# Exploring substitutions in a nanobody against the SCAF4 RRM domain

The target was the RNA recognition motif (RRM) of human SR-related and CTD-associated factor 4, or SCAF4. The nanobody's site spanned one face of a helix, a neighboring strand and the loops flanking that strand.

Target sequence: TTLWVGQLDKRTTQQDVASLLEEFGPIESINMIPPRGCAYIVMVHRQDAYRALQKLSRGNYKVNQKSIKIAWALN

Starting nanobody: EVQLVESGGGLVQPGRSLTLSCAASGFDVSSYVMGWYRQAPGKQRELVAAIRGNITYTADSVKGRFTISRDNAKNSIYLQMNSLRPEDTALYYCAASEGAFFRGPYWGQGTQVTVSS

The predicted pose of the binder on its target:
Amino acid sequence: TTLWVGQLDKRTTQQDVASLLEEFGPIESINMIPPRGCAYIVMVHRQDAYRALQKLSRGNYKVNQKSIKIAWALN
Amino acid sequence: EVQLVESGGGLVQPGRSLTLSCAASGFDVSSYVMGWYRQAPGKQRELVAAIRGNITYTADSVKGRFTISRDNAKNSIYLQMNSLRPEDTALYYCAASEGAFFRGPYWGQGTQVTVSS
Repeated sequence: TTLWVGQLDKRTTQQDVASLLEEFGPIESINMIPPRGCAYIVMVHRQDAYRALQKLSRGNYKVNQKSIKIAWALN
Repeated sequence: EVQLVESGGGLVQPGRSLTLSCAASGFDVSSYVMGWYRQAPGKQRELVAAIRGNITYTADSVKGRFTISRDNAKNSIYLQMNSLRPEDTALYYCAASEGAFFRGPYWGQGTQVTVSS
């Protein structure tokens, strides 16, 4: 299951996104979409993606001083 | 050899602002998860804000009013506290951790913030 992280500040790098997710477990891939201000992330373990979504979706986290959104990516 | 020294606490009136500082020695603040906790009398210690790399966390109770920041050159972190309320009265602690975002094996001694009319 793929995560979508949006509202990324234009300075946000792949490493910033990796740092955001790595506490939840190993990351399989990150696909940055800079023109759209978002990234798609695949975690190695599905449970880690679920925990990341639950924790990061509360509106308490900023990356490069900009609040992020997180959701399941649309198929 | 690891040391965290908080400063900047004091007595302030509601609605005012205060900036807390935490100077670290024995490690680089840029390499750790740094945070501010607080403990009011009769309450459990709670995480107020944390910073790691370019990522910050702010607890719901202070979101919009408190801002954590880091100055790598001074090896310090700060907590800007705006629109202070009596319920913000607490002993504020600086903390450092290599691990989970909200855990610290290292603590400062704390700095008292009292908000009273």

Every structure here, and every gain, loss or tie, was computed rather than measured. Residues are numbered sequentially along each chain, not by an antibody scheme.

Initially, the nanobody's CDR2 lay along the target strand, with Asn54, Thr56 and Thr58 pairing backbone to backbone with target Asn64, Lys62 and Asn60. Between them, Ile55 rested against the helix and Tyr57 against the strand. Each design was made from the best one so far, called the parent.

## G53R and I55V

The first design combined G53R and I55V in CDR2 and ranked lower than its parent. Where glycine had no lasting contact, Arg53 touched target Gln15, formed a salt bridge with Asp16 and hydrogen-bonded to Ser19. Val55 still met target Ser19 and Leu20. Its smaller size may have hurt, but the two effects could not be separated.

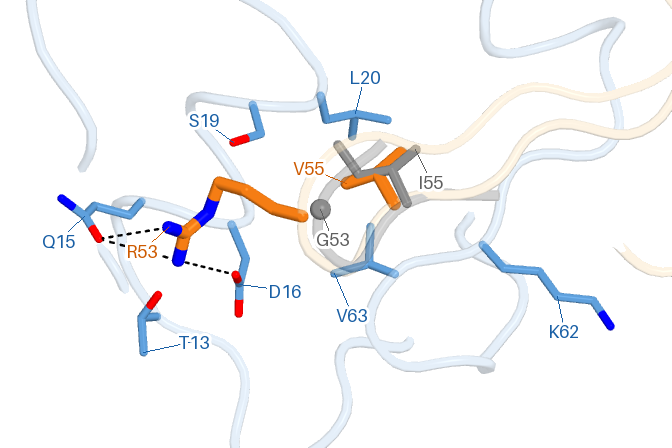
G53R and I55V near target Gln15, Asp16, Ser19 and Leu20, with old side chains gray, new ones orange and target residues blue. The close-ups each come from a single predicted structure, whose polar contacts are dashed; the text goes by what most predictions agree on, which may be fewer bonds.

## A59R

With A59R in CDR2, predicted affinity was lower. Ala59 had only grazed target Asn60, and the arginine variant could not be placed reliably, leaving the cause unclear.

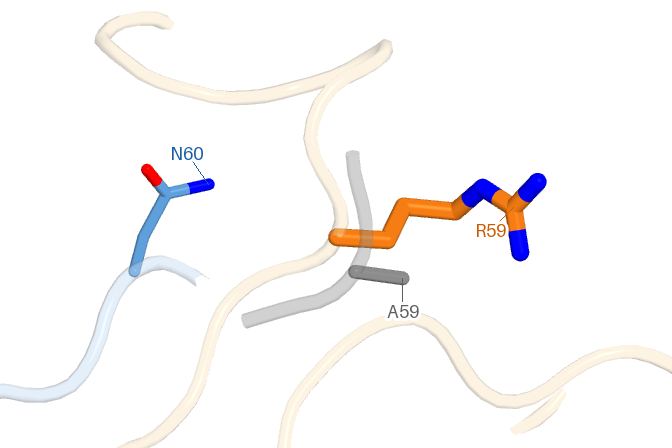
A59R beside target Asn60.

## T56E and F101R

Pairing T56E in CDR2 with F101R in CDR3 gave a design predicted to bind more tightly, and it became the parent. Glu56 kept the backbone bond to target Lys62, whose positive charge may have suited an acidic neighbor. Arg101 gave up phenylalanine's contact with target Glu23, which gained a salt bridge to nanobody Arg52. This design alone could not divide the credit.

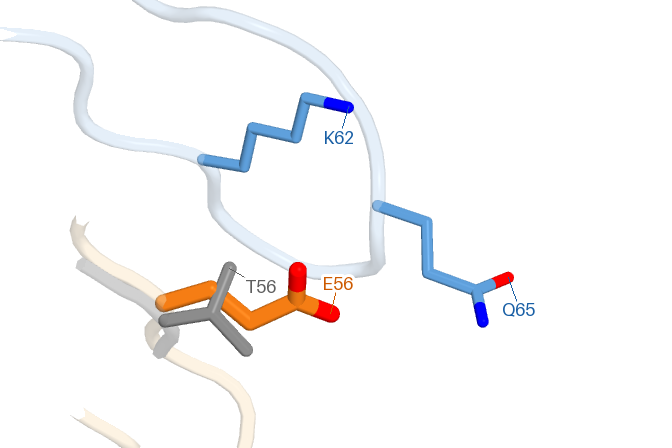
T56E near target Lys62 and Gln65.

## I55T and E56Q

Together, I55T and E56Q ranked far lower. No reliable pose emerged to compare with Ile55's helix packing or Glu56's backbone bond. The pair made a hydrophobic side chain polar and removed a negative charge, and either change could have mattered.

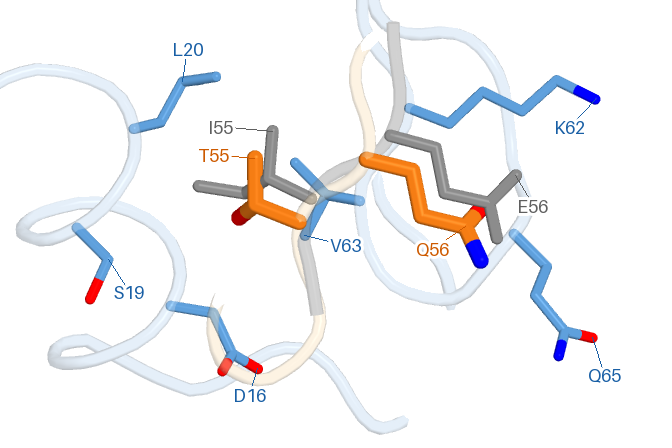
I55T and E56Q near target Ser19, Leu20 and Lys62.

## T58D

The calculation favored T58D in CDR2, and it was carried forward. Asp58 preserved threonine's backbone bonds to target Asn60 while adding a hydrogen bond and packing with that residue. A carboxylate readily accepts hydrogen bonds from an amide, which plausibly explained the gain.

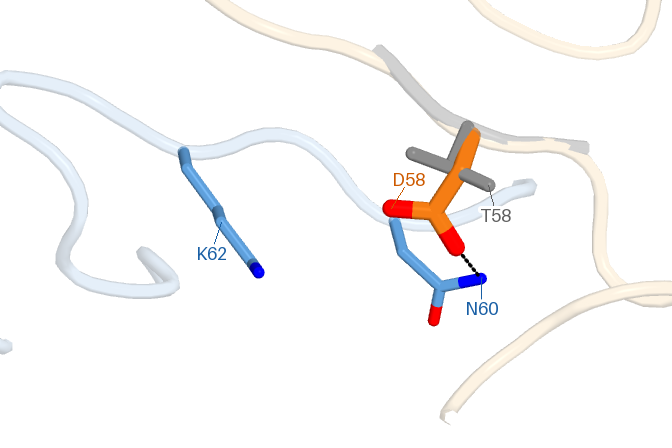
T58D near target Asn60 and Lys62.

## E56T

Restoring threonine with E56T lowered predicted affinity. The backbone bond to target Lys62 survived, but nanobody Asp58 lost its added contacts with target Asn60. This single substitution showed that glutamate mattered here, perhaps through attraction to Lys62 or by helping position Asp58.

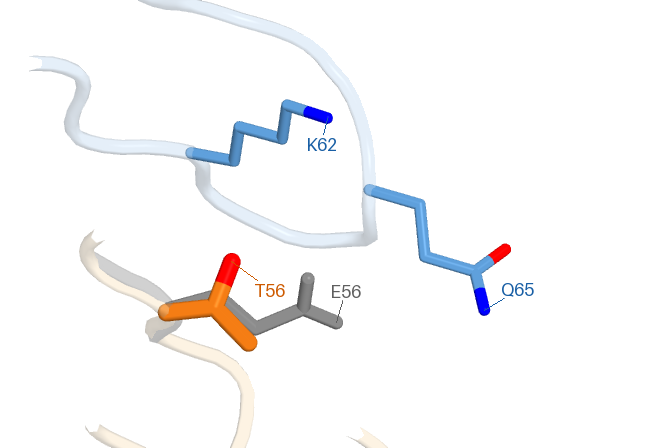
E56T near target Lys62 and Gln65.

## N54R, I55V and E56T

The CDR2 combination of N54R, I55V and E56T was predicted to bind far more weakly. Arg54 replaced a hydrogen bond to target Asp16 with a salt bridge, while Val55 and Thr56 kept their predecessors' contacts. Nanobody Arg52 lost its bond to the backbone of target Ser19, and Asp58 traded its added Asn60 contacts for a salt bridge to target Lys62. New salt bridges were evidently no guarantee of improvement.

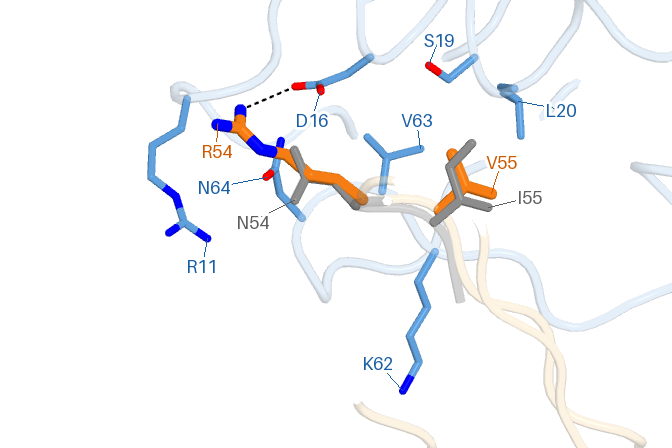
N54R and I55V near target Asp16, Ser19, Leu20 and Asn64.

## E56T and R101W

E56T with R101W was disfavored. Unlike arginine, Trp101 lay against target Glu23 and hydrogen-bonded to it, and Thr56 kept the backbone pairing. However, nanobody Arg52 lost its bond to target Ser19, and Asp58 its packing against target Asn60. Since E56T ranked lower by itself, tryptophan's own effect remained uncertain.

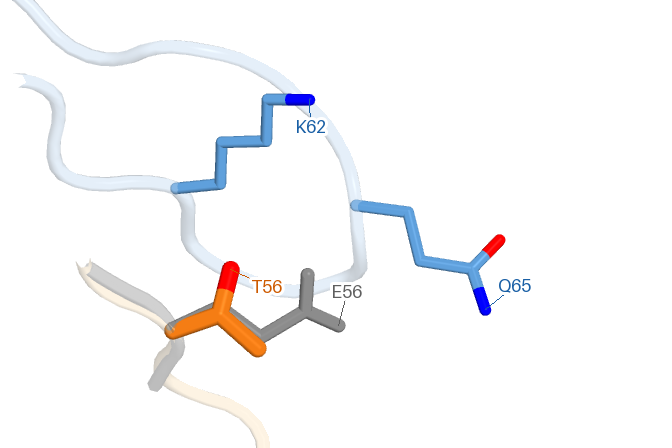
E56T beside target Lys62 and Gln65.

## N54E

On its own, N54E ranked lower. Glu54 retained the backbone bond to target Asn64 but lost asparagine's packing there and its hydrogen bond to target Asp16. A likely reason was that a hydrogen bond donor had given way to a negative charge near another acid.

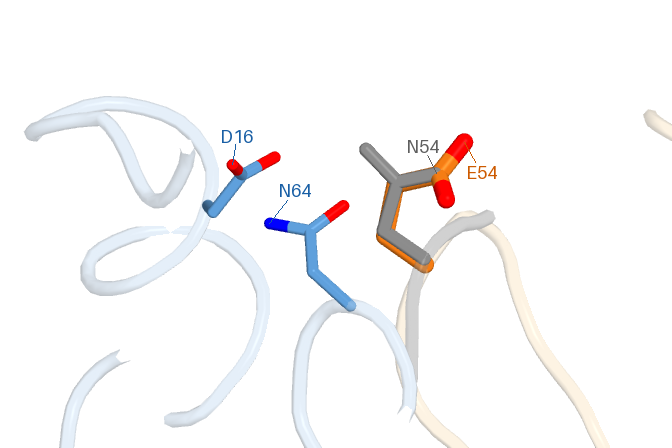
N54E near target Asp16 and Asn64.

## Y57L

Y57L in CDR2 left predicted affinity about the same, so the parent stayed. Leucine covered target Gly59 and Tyr61, as tyrosine had, and also reached Asn60. Nanobody Asp58 exchanged its added Asn60 contacts for a salt bridge to target Lys62. An aromatic ring seemed dispensable at position 57.

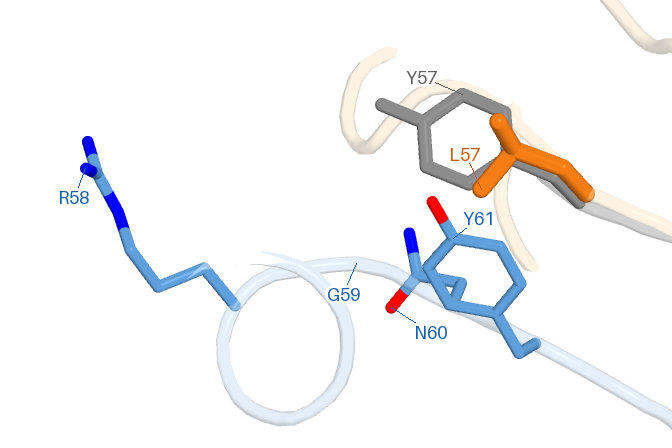
Y57L near target Gly59, Asn60 and Tyr61.

## Y57L and D58L

When Y57L came with D58L, the design was predicted to bind more weakly. Leu57 packed as in the previous design, while Leu58 held only the backbone bonds to target Asn60. Because Y57L alone was neutral, the loss pointed to D58L: leucine's side chain could neither hydrogen-bond to Asn60 nor pair with target Lys62.

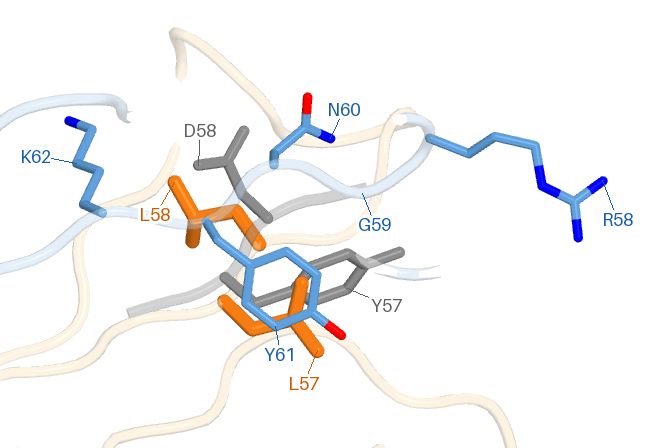
Y57L and D58L near target Gly59, Asn60, Tyr61 and Lys62.

## I55L

The calculation disfavored I55L. Leucine touched the same target residues, Ser19 and Leu20, and nanobody Asp58 gained a salt bridge to target Lys62. These contacts did not explain the drop, though isoleucine's shape may have fitted the helix better.

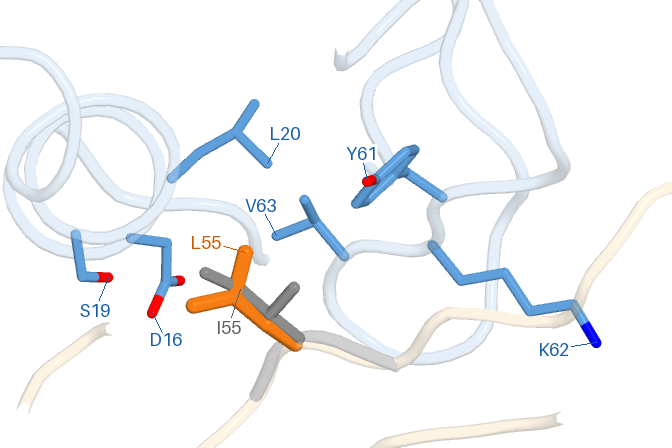
I55L near target Ser19 and Leu20.

## E56T and Y57F

Predicted affinity was lower for E56T with Y57F. Phe57 matched tyrosine's packing against target Gly59 and Tyr61, and Thr56 kept its backbone bond. Nanobody Asp58 lost its added contacts with target Asn60, just as with E56T alone, making that substitution the likelier cause.

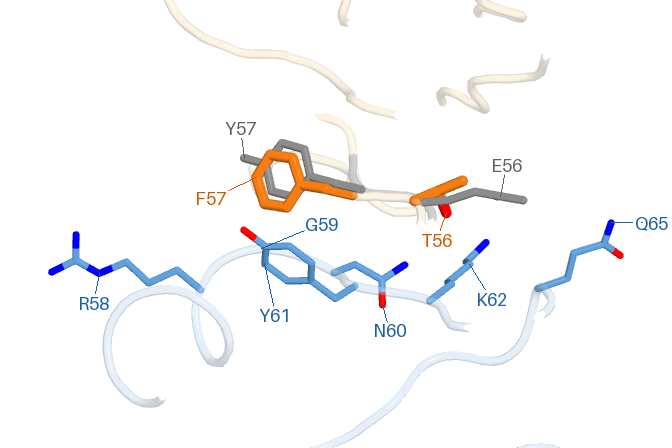
E56T and Y57F near target Gly59, Tyr61 and Lys62.

## N54S, Y57F and F102R

The design carrying N54S, Y57F and F102R ranked higher and became the parent. Ser54 no longer packed against target Asn64 but kept the backbone bond there and the hydrogen bond to target Asp16, a natural partner for a hydroxyl. Phe57 packed like tyrosine. In CDR3, neither Phe102 nor Arg102 touched the target consistently. The contacts offered no clear explanation, and no single substitution could be credited.

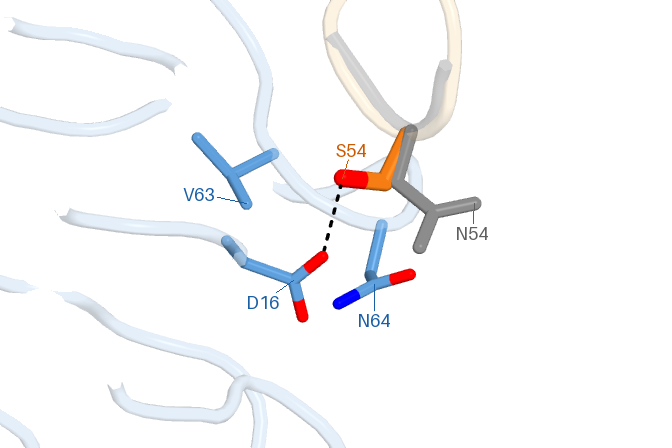
N54S near target Asp16, Val63 and Asn64.

## E56R and D58Y

E56R with D58Y was strongly disfavored. The parent's two acids had bonded to target Lys62 and Asn60, whereas this variant had no trustworthy pose. Removing both and placing a positive charge near Lys62 may have spoiled the electrostatic match, and added bulk may also have contributed.

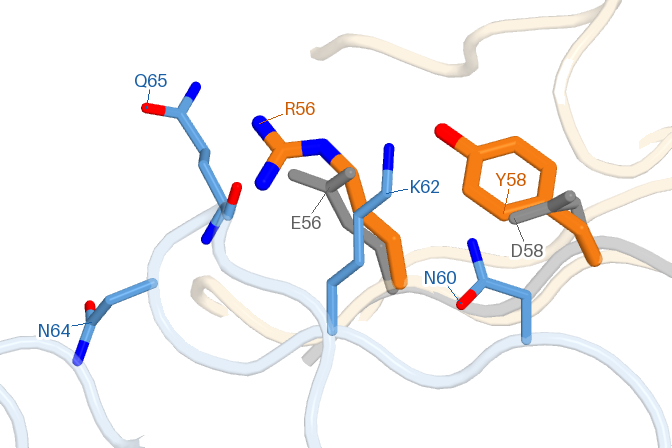
E56R and D58Y laid onto the parent's pose, near target Asn60 and Lys62.

## E56T, S97G and P105D

Combining E56T with the CDR3 substitutions S97G and P105D lowered predicted affinity. Positions 97 and 105 had no persistent target contact before or after, and Thr56 kept the backbone pairing. Nanobody Arg52 switched its salt bridge from target Glu23 to Glu22, while nanobody Ala100 settled against Glu23. The result fitted E56T's earlier behavior, leaving the CDR3 effects unresolved.

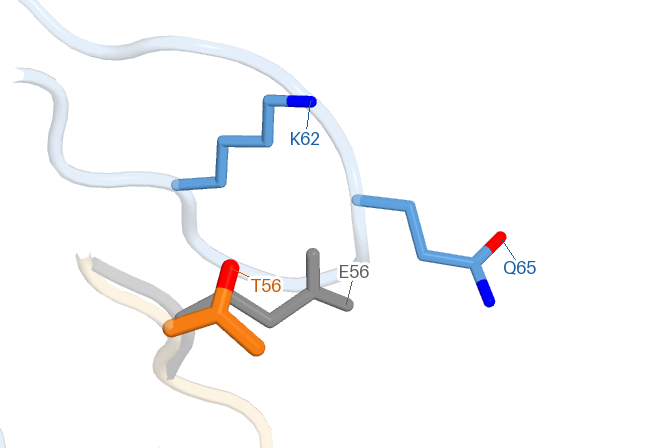
E56T with target Lys62 and Gln65.

## The final design

The best design carried N54S, T56E, Y57F, T58D, F101R and F102R. It ranked far higher than the starting nanobody, and its interface was predicted with moderate confidence.

Final sequence: EVQLVESGGGLVQPGRSLTLSCAASGFDVSSYVMGWYRQAPGKQRELVAAIRGSIEFDADSVKGRFTISRDNAKNSIYLQMNSLRPEDTALYYCAASEGARRRGPYWGQGTQVTVSS

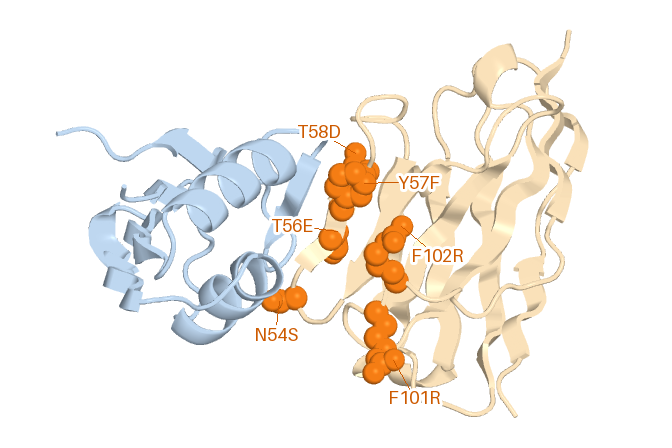
The whole final complex, with the target pale blue, the nanobody pale orange and side chains that differ from the start as orange spheres.

## What this target wants from a binder

The predictions favored a CDR2 that paired its backbone with target Asn60, Lys62 and Asn64. Around it, nanobody Arg52 engaged target Ser19 and Glu23, while framework Asp60 and Lys63 met target Gly59 and Asn60, respectively.

The clearest side chain preferences were for glutamate at nanobody position 56 and aspartate at 58, near target Lys62 and Asn60. Position 55 did best with isoleucine against the helix, although only leucine was compared in isolation. Position 54 appeared to suit a small, neutral hydrogen bond donor facing target Asp16. Position 57 was more tolerant, accepting tyrosine, leucine or, in combination, phenylalanine.

The predictions argued against removing either acid, reshaping Ile55 or placing glutamate at 54. Every design that added an arginine to CDR2 also ranked lower, even when it gained salt bridges, although most of those designs carried other substitutions too.